The target was an acyl carrier protein from Actinomycetes, with the sequence: MNQTQQPSPSRTDGTDGPAGGHPAGGRPTAGAVTGWVLAFLAELLDVSPDEIDPATPLDELGVDSATVLVMCAGLAAEFGIPVRPRDVLDHFTADAVGEHLSAPLPAGV

The starting binder was a 73-residue minibinder: SPSEEKKRRIKRYILEFLSDPEKPFKLPKKLFERRGGKDEEAERKLKKLIEIIEENMKELIEILEEIEKEESN

Predicted structure:
Amino acid sequence: MNQTQQPSPSRTDGTDGPAGGHPAGGRPTAGAVTGWVLAFLAELLDVSPDEIDPATPLDELGVDSATVLVMCAGLAAEFGIPVRPRDVLDHFTADAVGEHLSAPLPAGV
Amino acid sequence: SPSEEKKRRIKRYILEFLSDPEKPFKLPKKLFERRGGKDEEAERKLKKLIEIIEENMKELIEILEEIEKEESN
């Protein structure tokens, strides 16, 4: 378990043909990422996204470790970018995740 | 310090995961049933989510080891 490392390039060699449909994975905006996180939390909590303050720390919203893992996977699939647990745990509000993941990331690895 | 509080939160989340490691795999299936995708597309998205979760679980263990080394100092 702890002896495996992430394979660096395994995540996105998808079929990005030039044939029309554009994946959303170029550069997500902060608003798009924050909005996705709010919708995710709203479904988890059974409330409207408008009821969730995007500045509330996620642990006050009942987010646990399983939720962080699912959120990372959902963000990666939605926006076509790698999302790791520290990307959420170190930026622990919907707004902070949005700003972090929307920034051009020259230092990602 | 703020850095220590962040480490404590991260460690708590990792230890919580280790106490119930099946939980993440139950949530993705529930979330997909309402997305309106076709059955084949829904299966493809679910498999991708599972693969990402499995890779991130390995990283959690590495993060825990890093935090524990820093705390023994």

The site centred on the target helix running from Ser65 to Ala77, flanked by Phe40 and Glu43 and by the stretch from Val83 to Phe92. Binder helix 1 met target Val63 to Ser65, Leu89 and Phe92, with binder Tyr13 lying among them. Helix 2 covered target Ala66 and Val70, and helix 3 ran from target Ala73 past Leu69 to Arg86.

All structures and outcomes reported here were computed predictions, not measurements. Each binder mutant was compared with the parent sequence, meaning the best design at that point.

Were the binder to take on Ile10Thr/Leu49Glu, the predicted result would be essentially no change in binding. Binder Ile10 had rested against target Leu89, whereas the smaller threonine only grazed Leu89 and Asp90. Binder Glu49 kept the leucine's contact with target Ala73. New contacts, from binder Glu16 to target Ser65 and binder Ile52 to target Ala76, may have offset the looser fit. Neither substitution was kept.

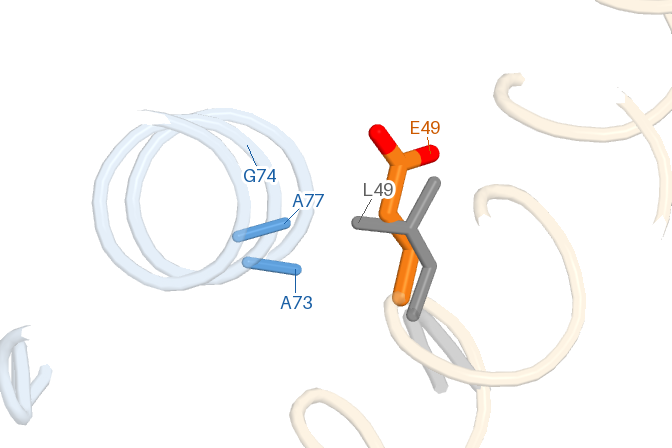
Leu49Glu near target Ala73, Gly74 and Ala77, with the old side chain in gray, the new one in orange and target residues in blue. Only one of the repeated predictions is pictured each time, with dashes for its possible hydrogen bonds; the text counts only contacts that most of the models share.

Leu27Ser gave what was likely a poorer binder than the parent sequence. The leucine, on helix 2, had covered target Ala66 and Val70, while serine made no lasting contact. A short, polar side chain probably could not shield this nonpolar patch from water.

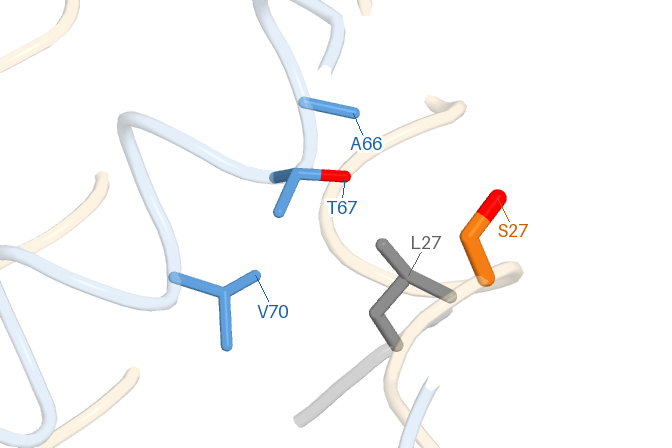
Leu27Ser with target Ala66, Thr67 and Val70.

In silico, Ile53His lowered affinity for the target. The isoleucine, on helix 3, had sat against target Leu69, Val70 and Ala73, and histidine held none of them steadily, suggesting that a flat, polar ring suited this aliphatic surface poorly. Binder Met57 also left target Leu69, and binder Glu16 and Asn56 lost hydrogen bonds to the target backbone. Gains elsewhere, including a salt bridge from binder Arg34 to target Glu78, evidently did not compensate.

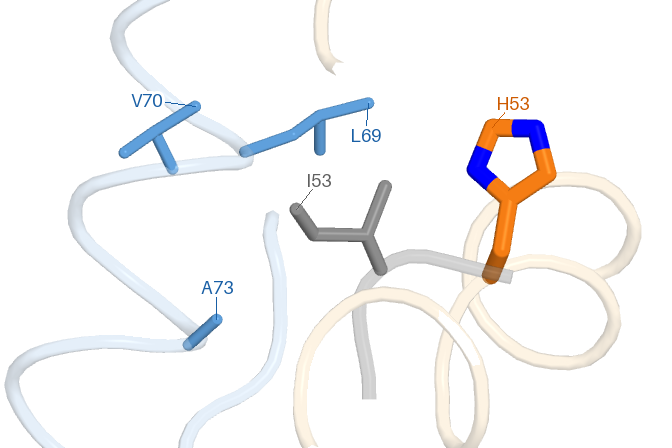
Ile53His with target Leu69, Val70 and Ala73.

Once Ser3Glu/Phe17Met was made, the modelled interaction with the target was strengthened. Binder position 3 had no stable contact before or after. Further along helix 1, Met17 kept the phenylalanine's backbone hydrogen bond to target Ser65 and its contact with Leu69. Binder Glu16 settled against target Ser65, while binder Tyr13 lost its packing against target Val63. Flexible methionine may have fitted better than a rigid ring, but neither substitution was tested alone. Both entered the parent sequence.

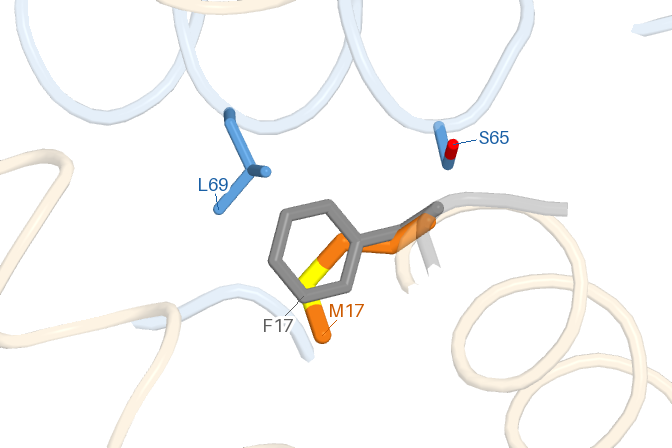
Phe17Met with target Ser65 and Leu69.

Binding was evaluated for Glu16His/Met57Tyr, which was predicted to hurt it severely. Despite lying near the like charge of target Asp64, binder Glu16 had hydrogen-bonded to target Ser65, which histidine only brushed. Binder Tyr57 touched target Leu69 as methionine had. Lost hydrogen bonding was a plausible cause, although the bulk of the tyrosine could also have contributed.

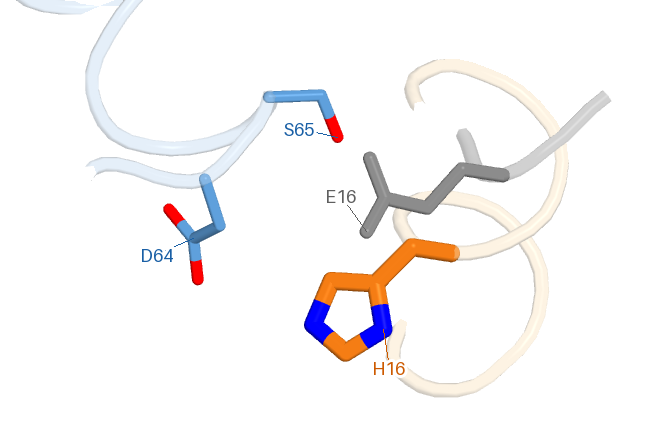
Glu16His with target Asp64 and Ser65.

In this model, Lys45Arg appeared to leave the binder better at binding the target. Neither residue at this helix 3 position engaged the target steadily, and the charge was unchanged. Binder Tyr13 regained its packing against target Val63, but the contacts offered no direct explanation. The substitution was carried forward.

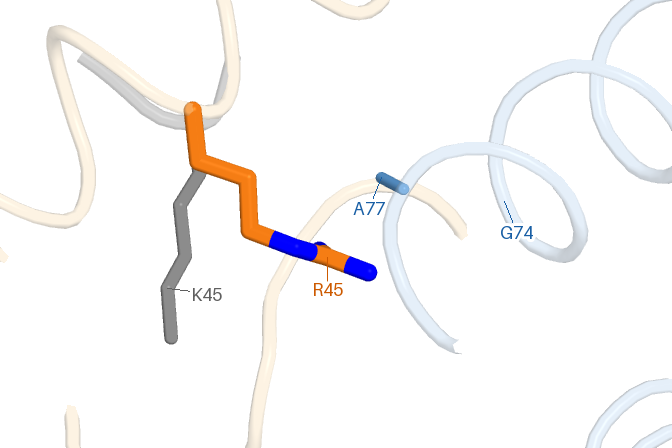
Lys45Arg with target Gly74 and Ala77.

When the binder took on Pro28Asn, the result was an improvement in predicted binding. Binder Pro28 had touched target Val70 in the starting design but no longer did so reliably in the parent sequence. Asparagine restored that contact, and neighbouring binder Leu27 now reached target Thr67. Removing the rigid proline may have let helix 2 sit closer. This mutant became the parent sequence.

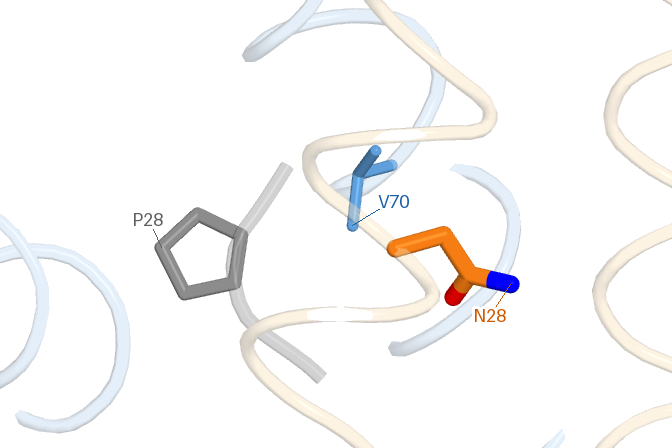
Pro28Asn with target Val70, the old binder laid onto the new pose.

Lys6Ile/Ile10Ser yielded what was likely a far poorer binder than the parent sequence. On helix 1, Lys6 had lain against target Asp90, and Ile10 against target Arg86 and Leu89. Both replacements merely skimmed target Leu89 and Asp90, and binder Arg9 lost its packing on that leucine. The loss of positive charge near the aspartate, of nonpolar bulk, or of both may have been responsible. Threonine had been tolerated at binder position 10 in another double mutant, so isoleucine itself did not seem essential.

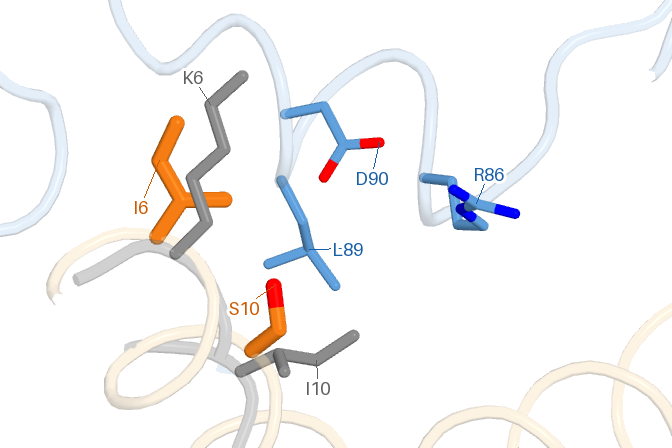
Lys6Ile/Ile10Ser with target Arg86, Leu89 and Asp90.

In silico, Ile63Met sharply lowered affinity for the target. Both side chains reached from helix 3 to target Arg86, so the local contact did not explain the drop. On helix 1, however, Arg9 lost packing against target Leu89, and Glu16 against target Asp64 and Ser65. The branched isoleucine may have helped hold the helices in place.

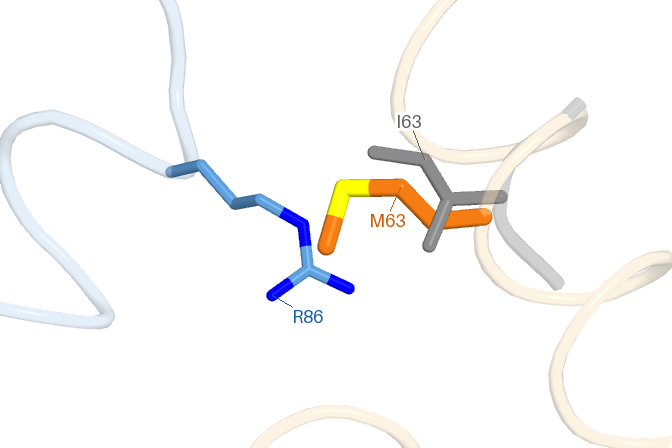
Ile63Met with target Arg86.

Once Glu22Gln was made, the computed interaction was preserved much as in the parent sequence. Neither side chain at this helix 2 position held a target contact, which may be why removing the charge mattered little. A salt bridge appeared between binder Arg34 and target Glu43 without evident benefit, and the substitution was not kept.

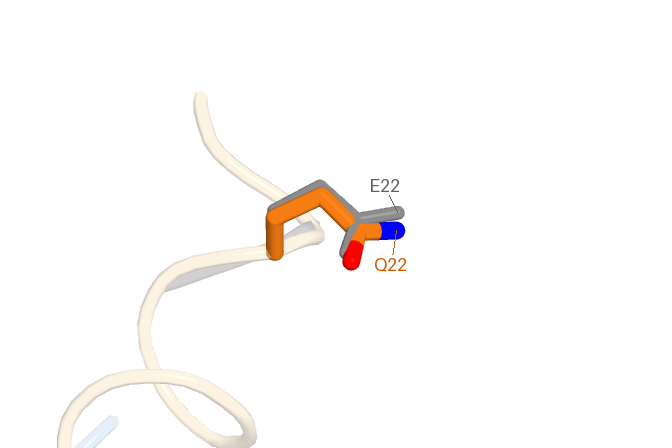
Glu22Gln, with no target residue close enough to be drawn.

Binding was evaluated for Lys48Arg, which was predicted neither to help nor to hurt. The lysine, on helix 3, had only grazed target Ala77, and arginine made no persistent contact, so there was apparently little to lose. The parent sequence was retained.

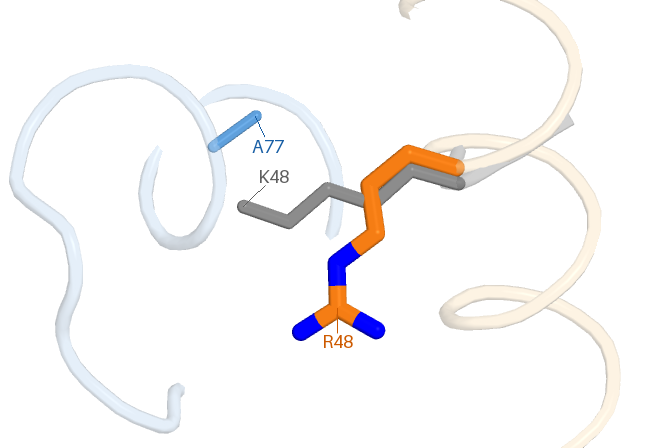
Lys48Arg with target Ala77.

In this model, Glu70Ile appeared to leave the binder no better or worse at binding the target. Near the end of helix 3, neither residue engaged the target, and the substitution was set aside. Binder Glu16 lost its packing against target Asp64, suggesting that this particular contact was dispensable.

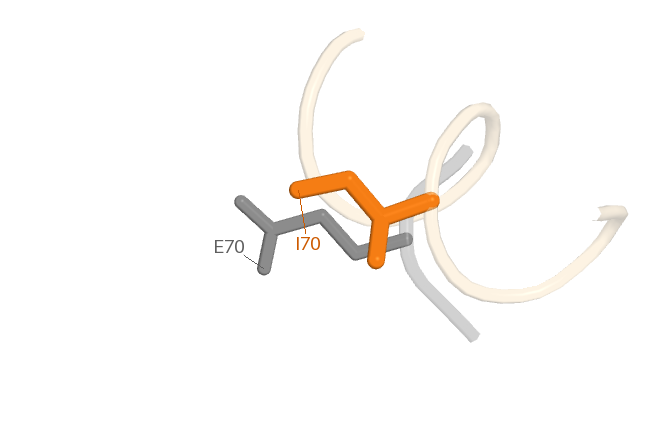
Glu70Ile, with no target residue within drawing range.

Were the binder to take on Ser19Ala, binding would be expected to stay about the same. Neither serine nor alanine at this helix 1 position made a stable target contact, and the parent sequence stood. Packing was lost between binder Arg9 and target Leu89, and between binder Glu16 and target Asp64, so these losses alone were unlikely to explain the large drops they had accompanied earlier.

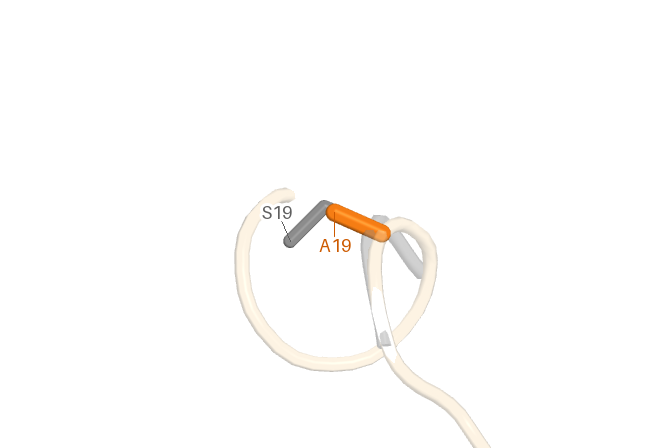
Ser19Ala, with no target residue near enough to show.

Asn56Lys produced what was likely a much poorer binder than the parent sequence. Like asparagine, the lysine on helix 3 hydrogen-bonded to the backbone of target Val83 and touched Pro85, and it added packing against Cys72 and Val83. However, binder Ile53 left target Ala73, and the packing of binder Glu59 moved from target Arg84 to Pro85. The longer side chain may have displaced helix 3, or its charge may have been unfavourable near target Arg84.

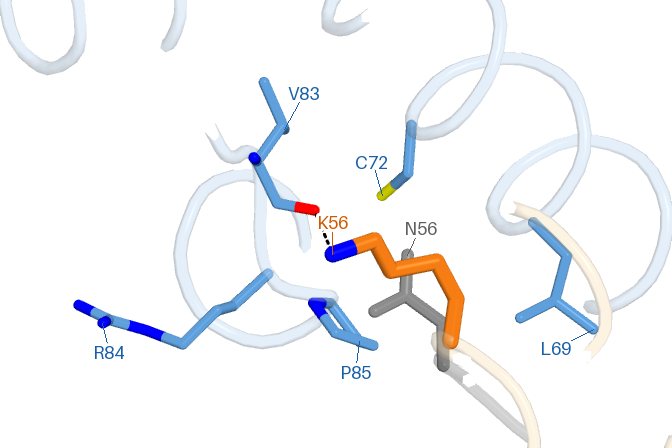
Asn56Lys with target Leu69, Cys72, Val83, Arg84 and Pro85.

In silico, Arg34Lys/Ile63Met lowered affinity for the target. Binder Arg34 had scarcely reached target Glu43, whereas lysine hydrogen-bonded to its backbone and formed a salt bridge with target Asp46. Binder Met63 again stayed against target Arg86. The decline was smaller than for Ile63Met alone in the same parent sequence, suggesting that the lysine's polar contacts recovered part of the loss. Neither substitution was kept.

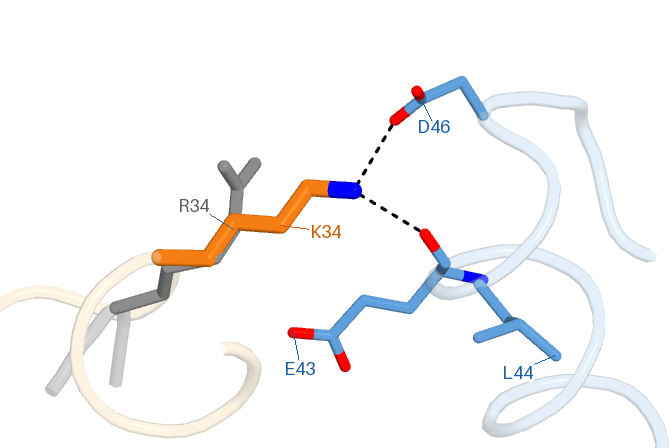
Arg34Lys with target Glu43, Leu44 and Asp46.

Once Leu27Asn/Leu31Val was made, the predicted interaction was severely undermined. Binder Leu27 had covered target Ala66, Thr67 and Val70, and binder Leu31 had covered target Phe40, Glu43 and Leu44. The mutant could not be placed reliably on the target, so its contacts were unknown. The result agreed with the cost of a polar residue in Leu27Ser, although the effect of the shorter valine could not be separated.

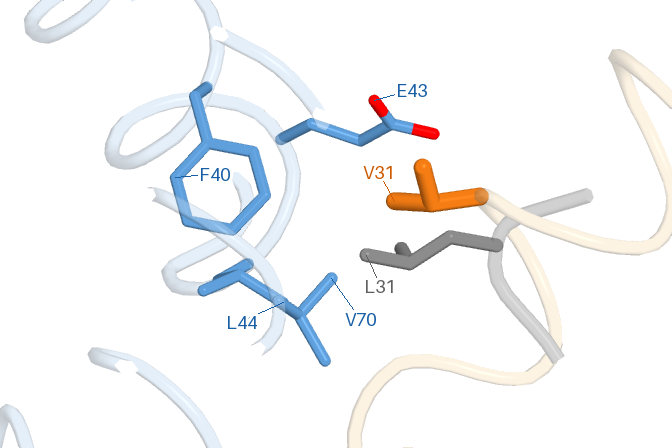
Leu31Val with target Phe40, Glu43, Leu44 and Val70, the mutant laid onto the earlier design's pose.

The best design overall carried Ser3Glu/Phe17Met/Pro28Asn/Lys45Arg. Its interface was modelled with confidence, and it was predicted to bind far better than the starting binder. Its sequence was: SPEEEKKRRIKRYILEMLSDPEKPFKLNKKLFERRGGKDEEAERRLKKLIEIIEENMKELIEILEEIEKEESN

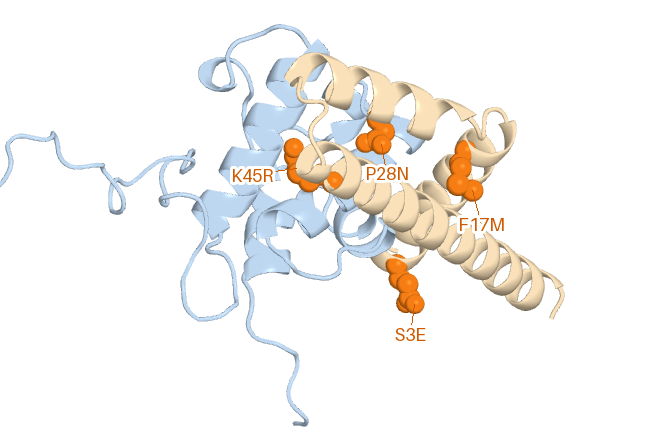
The whole final complex, with the target in pale blue, the binder in pale orange and side chains that differ from the start as orange spheres.

Taken together, the predictions favoured aliphatic side chains over the target's central helix, notably binder Leu27 against target Ala66 and Val70, and binder Ile53 against target Leu69, Val70 and Ala73. Around this core, they preferred asparagine to proline at binder position 28, asparagine to lysine at 56, and isoleucine to methionine at 63. Arginine was preferred at binder position 45 for reasons that remained unclear.

Evidence from double mutants was less specific, but supported binder Met17 on target Leu69, binder Glu16 hydrogen-bonded to target Ser65, binder Leu31 on target Phe40 and Leu44, and binder Lys6 and Ile10 beside target Asp90 and Leu89. Binder Tyr13 made broad contacts but was never varied, while the substitutions at binder positions 19, 22, 48 and 70 made little difference. The predictions argued against polar residues at binder positions 27 and 53, and against the longer, flexible side chains tried at 56 and 63, even when these kept their local contacts.